Q: How can a small helical binder grip a site made mostly of loops, where a few greasy side chains lie among polar groups and charges of both signs? That is the problem posed by this target, a beta-lactamase hydrolase-family protein from Pseudomonadota.

The target sequence: MKYSIILMALMTILFTPLTQASGRVPFGHQVIEVQNYSRATEQIAISGMISDGGTQALAATGFKTVIDLRTKNEGTAEEKALVDRAGMMYFNIPTTVAGITREQVAEFTKIIESAPKPVLIHCGSGNRASAMWASYRITQGVEPEAAIEEARKMGLRPPLEEKLREIMLN

The starting minibinder, 77 residues long: MLTEEEKFRRVVEAIREVVKKALKGGDAEEMLRKVAQIVKNAKDARELFFDALDLFANHGISQKDALEFLRAYRALQ

The predicted pose of the binder on its target:
């Protein structure tokens, strides 16, 4: 009985701390290939387009998932191939500045809550990504004006903010 | 060293080049009217650049042209 308790305690100590290190999103100077980069949480970043070499830089800094909010004509097939090659997961929810629908937010919610972290959520400029993040935060119970203010700091622009308010707050 | 005003002017020029390359006739004229609105409303070259990227995304401008536009913008920094 004593040796079983000691062995269990020793096994717990040996297997616990080092495997619990969480990956955090890097600071922007570590991912200069990613445009308009903001750290939304310690594990989620928001940005605009990923330039040449950017998918490899994202993987090297510890990102596990890319959620691409761009449309097909913006190069999603090419990016998927690069993200897959870099060993990250890729998801695409096509959006436009016409507005982020409640259905798109629901799809995003399913992905973000299960995807390996850290996650980059991105579009062309960061505008759609900021709008999606604000919409998601509102569905999670964050006060709407606070969620929108967060998103403005990350690149939400007035025309898309107006659409967000119309869709999410009415 | 470029001033903020000169950077802004060069971003406007780069936008016009993208539109001329990528669009024809009435589509180009409609795009240029929308460009005029974002130029009026943007506070600086950075805002103008990102507002233009959004505009391009909605109007059939390819990622190849958007990356070229990004390279032109980064060269001003």
């Amino acid at each position: 009985m004593k040796y079983s308790i000691i062995l269990m305690a020793l096994m717990t100590i040996l297997f616990t701390p080092l495997t619990q290190a969480s990956g955090r999103v890097p600071f922007g100077h570590q991912v200069i290939e990613v445009q308009n980069y903001s750290r939304a949480t310690e594990q989620i970043a928001i940005s605009g387009m990923i330039s040449d070499g950017g998918t490899q830089a994202l993987a090297a800094t510890g990102f596990k998932t890319v959620i691409d909010l761009r449309t097909k004509n913006e190069g999603t097939a090419e990016e998927k191939a690069l993200v897959d090659r870099a060993g990250m997961m890729y998801f695409n929810i096509p959006t436009t500045v016409a507005g982020i629908t409640r259905e798109q937010v629901a799809e995003f919610t399913k992905i973000i809550e299960s995807a390996p972290k850290p996650v980059l959520i991105h579009c062309g400029s960061g505008n759609r990504a900021s709008a999606m993040w604000a919409s998601y935060r509102i569905t999670q119970g964050v006060e709407p004006e606070a969620a929108i203010e967060e998103a403005r700091k990350m690149g939400l622009r007035p025309p898309l903010e107006e659409k967000l308010r119309e869709i999410m707050l009415n | 060293m470029l001033t903020e005003e000169e950077k802004f002017r060069r971003v406007v020029e780069a936008i016009r080049e993208v539109v001329k390359k990528a669009l024809k006739g009435g589509d180009a004229e409609e795009m240029l009217r929308k460009v005029a609105q974002i130029v009026k409303n943007a506070k600086d070259a950075r805002e103008l650049f990102f507002d233009a990227l959004d505009l391009f995304a909605n109007h059939g401008i390819s990622q190849k042209d958007a990356l070229e536009f990004l390279r032109a913008y980064r060269a001003l920094q």

A: The binder approaches with its third and fourth helices. Every structure and binding effect here is a computed prediction, not a measurement. Each trial alters the best design so far, the working design, and is compared with it.

Q: The first trial is A66I, in helix 4, where the alanine only grazes the target's M49. What happens?

A: Predicted affinity falls, so alanine stays. The variant has no reliable modelled placement on the target. Isoleucine branches close to the backbone and may fit awkwardly here, but that is an inference.

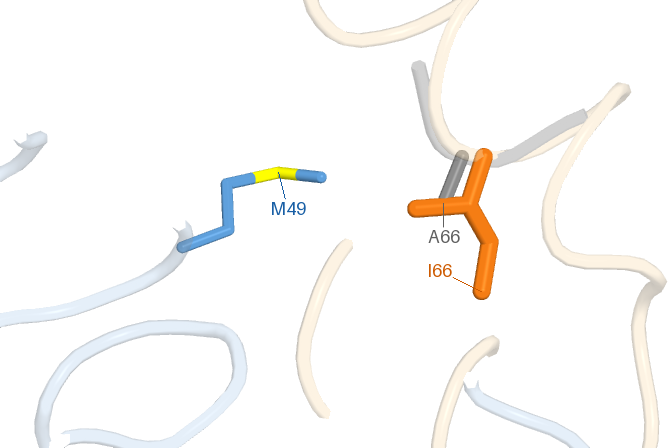
A66I is laid onto the earlier design's pose beside target M49, with the old side chain gray, the new one orange and the target blue. Each close-up shows one of several predicted models, with close polar atoms joined by dashes; the description keeps to bonds found in a majority of the models.

Q: What about L67Q, next door? That leucine rests against target M49.

A: It scores above the start and becomes the working design. Glutamine keeps the M49 contact, reaches target S51 and D52, and hydrogen-bonds to the backbone of target I50 and D52. Loops often leave backbone groups free, and an amide can pair with them as leucine cannot, which probably explains the gain.

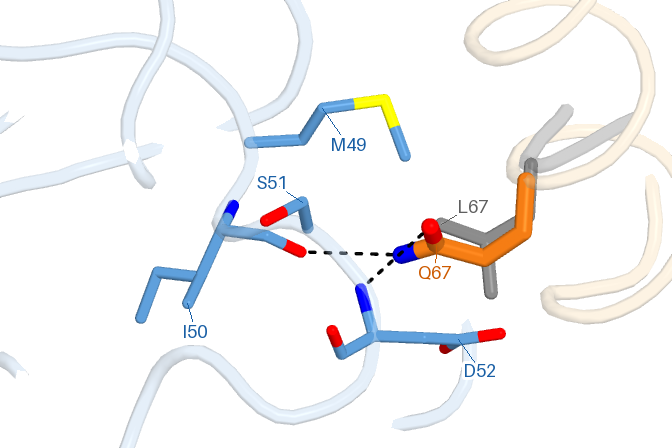
L67Q is shown with target M49, I50, S51 and D52.

Q: F50N+Q67E turns that glutamine into an acid and replaces a helix 3 ring lying against target Q35, N36 and S125. How does it fare?

A: The pair scores below the working design and is dropped. Its binding geometry is uncertain. Glutamate cannot donate glutamine's hydrogen bonds and may repel target D52, but this trial cannot separate the two substitutions.

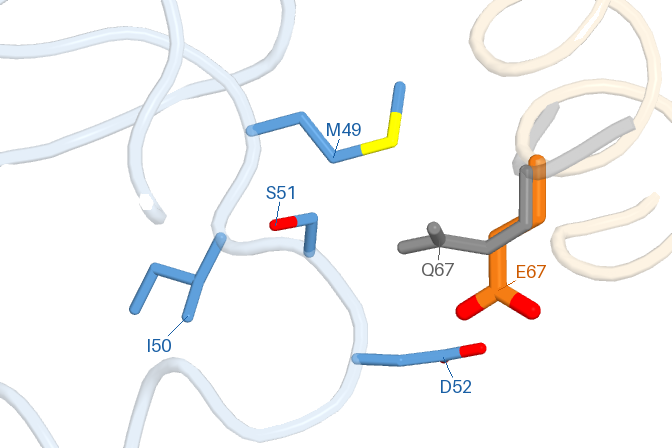
Q67E is shown with target M49, I50, S51 and D52.

Q: And A66Q, putting an amide on the position that skims target M49?

A: Predicted affinity falls sharply, and the working design is unchanged. No dependable complex emerges, so contacts cannot explain the loss.

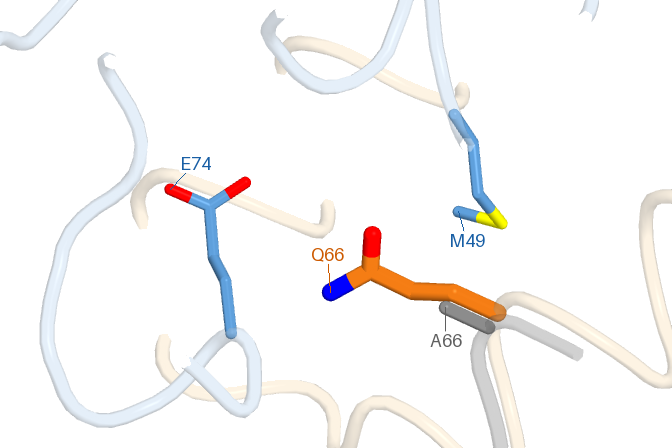
A66Q appears beside target M49 and E74.

Q: In helix 3, binder L53 sits against target M49 and G124. What does L53I do?

A: It scores about level, and leucine is kept. Isoleucine holds both contacts and adds target S125, while binder D54 loses its packing against target N127 and binder Q67 its packing against M49. These shifts may cancel out.

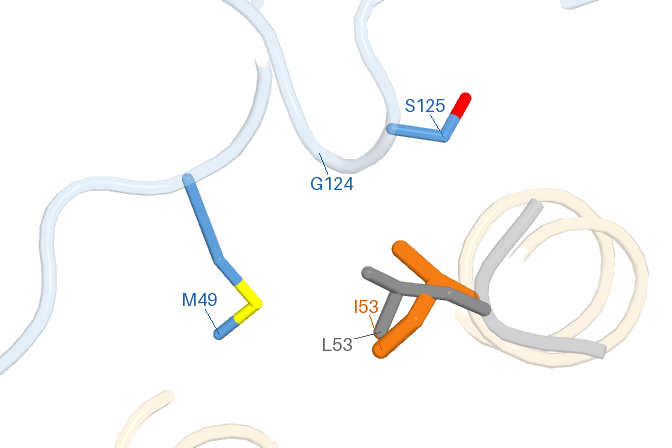
L53I is drawn with target M49, G124 and S125.

Q: I61N changes the loop between helices 3 and 4, where the isoleucine just brushes target N73 and E74. Does it matter?

A: The variant scores far below the working design, with no trustworthy placement. Such light contacts hardly explain that. Isoleucine may instead support the binder's own loop, holding the two helices in position.

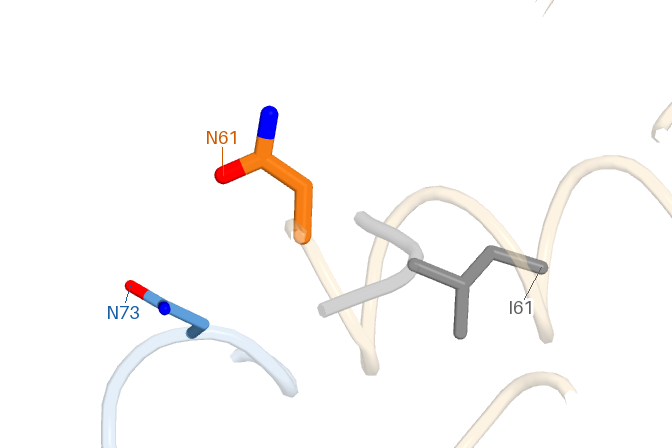
I61N is laid onto the earlier design's pose near target N73.

Q: Binder R46, in helix 3, hydrogen-bonds to target N36. What follows from R46E?

A: A large fall in predicted affinity, so arginine stays. The bound arrangement is unresolved. Glutamate is shorter and may miss N36, and it also puts another negative charge beside the binder's own E47.

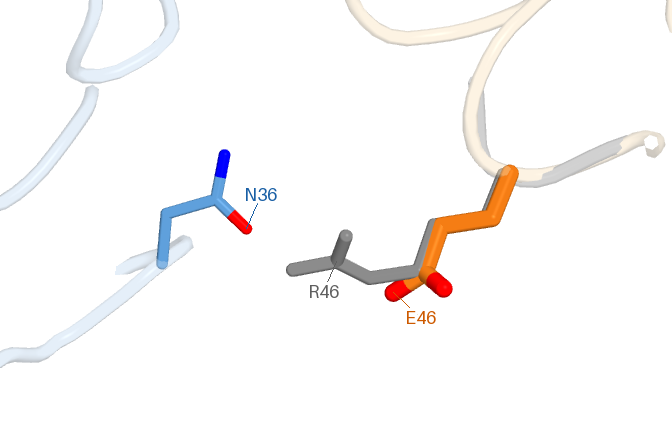
R46E is overlaid on the earlier design's pose beside target N36.

Q: What of F50Y+L70A? The ring meets target Q35, N36 and S125, and the helix 4 leucine lies across target Q35, M49 and S51.

A: Together they score far below the working design, and neither is kept. The binder finds no convincing position. Alanine would leave much of the leucine's patch uncovered, and tyrosine's hydroxyl needs room and a partner, so either could be responsible.

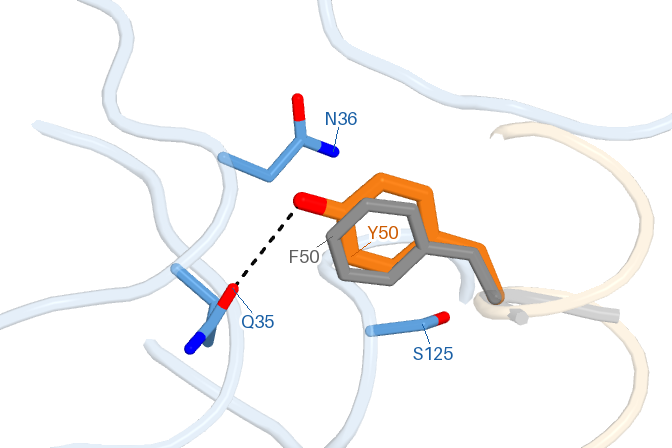
F50Y is shown with target Q35, N36 and S125.

Q: F50N+A66Q combines two substitutions already seen, replacing that same ring and the alanine at the edge of target M49. What is the result?

A: Predicted affinity rises, and both join L67Q in the working design. Binder N50 hydrogen-bonds to target N36 and touches S125, binder Q66 lightly meets target M49 and E74, and binder F49 now leans on target Q35. A66Q loses on its own, and F50N loses alongside Q67E, so context matters. Perhaps removing the ring lets the helices settle in a way that accommodates glutamine, though F50N is untested alone.

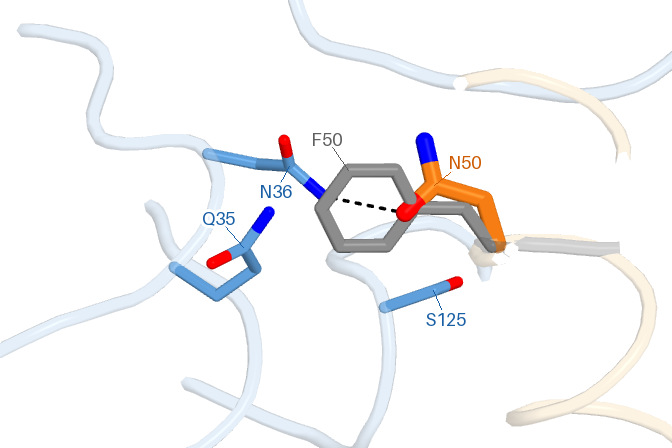
F50N is shown with target Q35, N36 and S125.

Q: In this design, R74 of helix 4 hydrogen-bonds to the backbone of target I32. How does R74Q compare?

A: It scores far below, and arginine remains. The variant cannot be placed with confidence. Glutamine can also donate hydrogen bonds, so arginine's reach or charge is likely what counts.

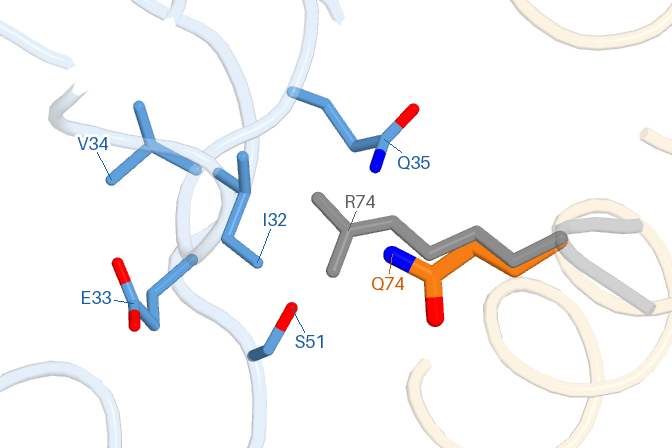
R74Q appears with target I32, E33, V34, Q35 and S51.

Q: E4P+L70Q alters a helix 1 residue with no lasting target contact, plus the leucine over target Q35, M49 and S51. What happens?

A: Predicted affinity falls steeply, and the pair is discarded. No clear binding mode is found. Both trials replacing binder L70 lose, suggesting a need for its hydrophobic bulk, but each carries a second substitution, and proline could disturb helix 1.

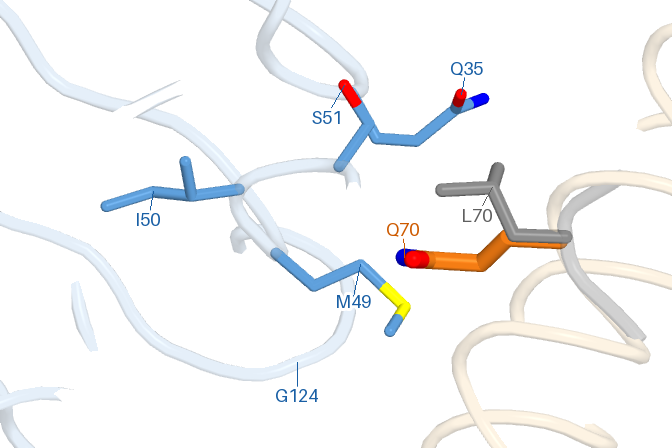
L70Q is laid onto the earlier design's pose among target Q35, M49, I50, S51 and G124.

Q: Binder Q63, near the start of helix 4, hydrogen-bonds to target R70. What does Q63G give?

A: A large rise in predicted affinity, making this the working design. Binder G63 forms a backbone-to-backbone hydrogen bond with target N73, and the backbone of binder G60 bonds to N73 too. Binder N58 now meets target V97, and binder Q66 settles onto target M49, although binder Q67 lets go of target S51 and D52. Removing the side chain probably lets the main chains approach closely enough to pair.

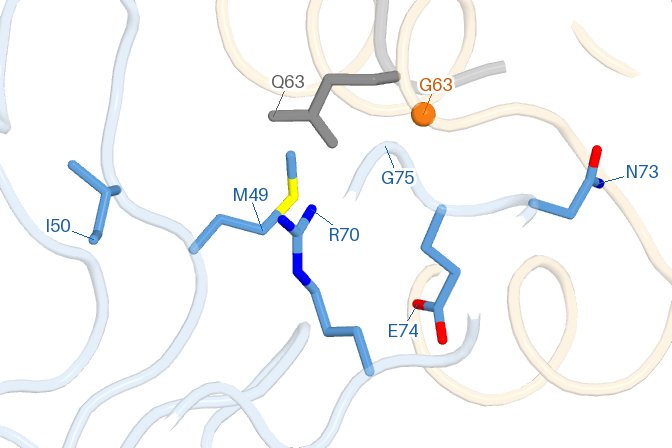
Q63G is drawn with target M49, I50, R70, N73, E74 and G75.

Q: D54 in helix 3 touches target V97 and N127 and hydrogen-bonds to S125 and N127. How about D54V?

A: That scores far below the working design, and aspartate stays. The modelled complex is unreliable. Valine might suit target V97, but its side chain cannot accept hydrogen bonds, which is the likely cost.

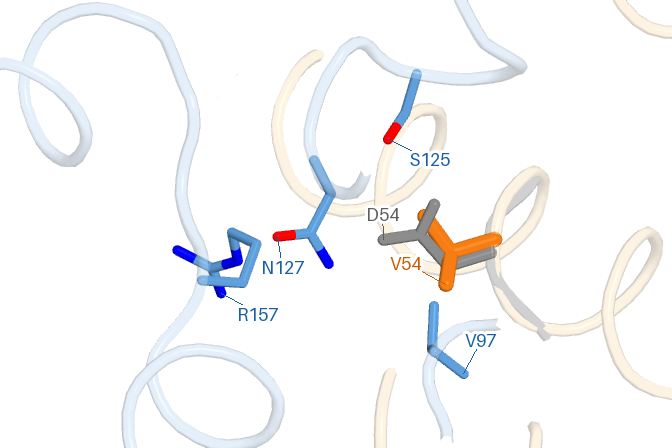
D54V is overlaid on the earlier design's pose with target V97, S125, N127 and R157.

Q: Q37E changes a helix 2 residue that makes no persistent contact with the target. Any effect?

A: Predicted affinity is essentially unchanged, and the substitution is not carried forward. The glutamate makes no lasting contact either. Binder Q67 regains its contacts with target S51 and D52, which suggests that they add little at this stage.

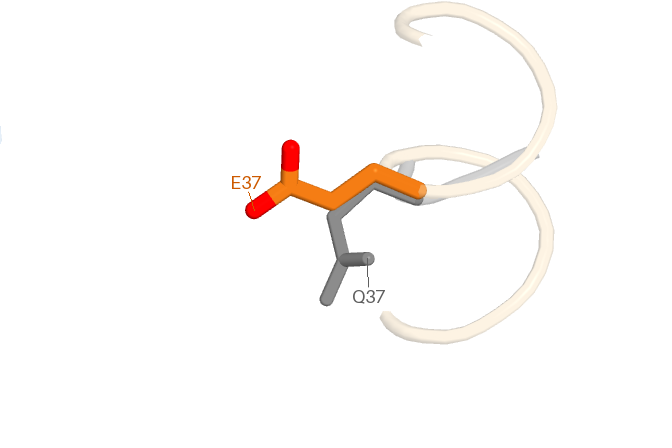
Q37E is shown with no target residue close enough to draw.

Q: Binder Q66 now rests on target M49. What does Q66R do?

A: Predicted affinity falls a long way, so glutamine is retained. Arginine lies against target E74 instead. Binder Q67 recovers target S51 and D52, but binder G60 and G63 lose their bonds to target N73, and binder N58 leaves target V97. Reaching toward an opposite charge seems to cost the close backbone fit.

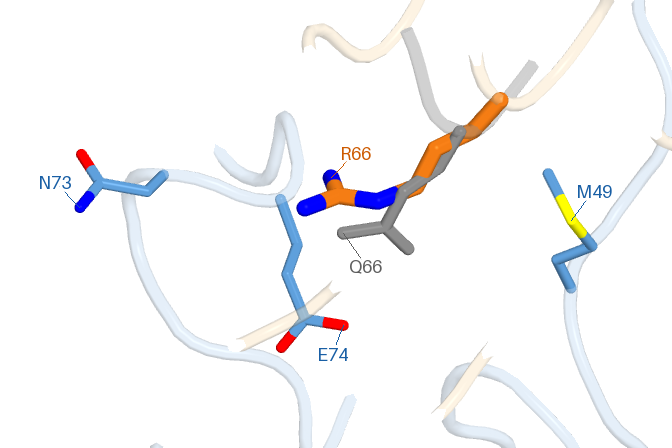
Q66R appears with target M49, N73 and E74.

Q: And G63E, at the glycine whose backbone pairs with target N73?

A: It scores far below the working design and is set aside. No credible placement emerges. Like the original glutamine, glutamate probably obstructs the close approach, and its charge may also repel target E74.

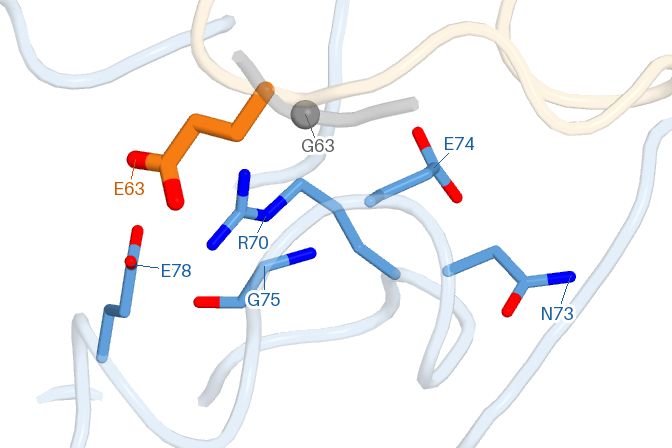
G63E is shown with target R70, N73, E74, G75 and E78.

Q: D54H puts a polar ring in place of the aspartate that touches target V97 and bonds to S125 and N127. How does that fare?

A: Predicted affinity falls heavily, and aspartate stays again. Histidine touches target N127 and R157 and hydrogen-bonds to R157, but the bonds to S125 and N127 are gone. Binder E47 also loses its salt bridge to R157, and binder N50 its contact with S125. The ring apparently disrupts a network that a small carboxylate fits.

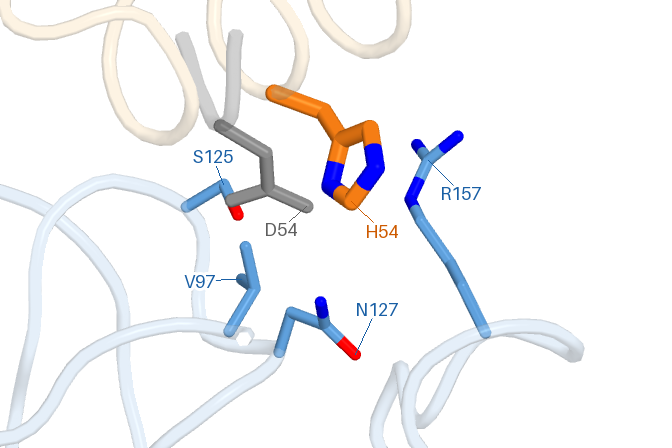
D54H is drawn with target V97, S125, N127 and R157.

Q: Which design is best overall?

A: The one carrying F50N+Q63G+A66Q+L67Q. It scores far above the start, and its interface is predicted with confidence.

Its sequence: MLTEEEKFRRVVEAIREVVKKALKGGDAEEMLRKVAQIVKNAKDARELFNDALDLFANHGISGKDQQEFLRAYRALQ

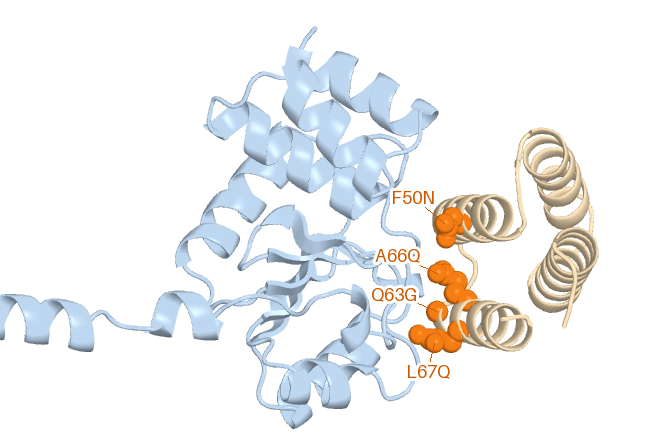
The final complex shows the target in pale blue and the binder in pale orange, with side chains that differ from the start as orange spheres.

Q: So what does this target want from a binder?

A: On helix 3, the predictions favor compact polar groups and acids: D54 bonding to target S125 and N127, E47 and D51 pairing with target R157, and N50 bonding to target N36. Around target M49 they favor aliphatic side chains at binder positions 53 and 70, with leucine and isoleucine about equal at 53.

On helix 4, they favor glycine at 63, so that the backbone can meet target N73, and glutamine at 67 for the backbone of target I50. Glutamine at 66 is favored in the company of binder N50. Binder R71 pairs with target D52, while the long R74 reaches target I32 and Q35.

They disfavor valine or histidine at binder position 54, long side chains at 63, arginine at 66 and glutamine at 74. They also favor keeping binder R46 and I61, although neither is a steady contact in the final complex.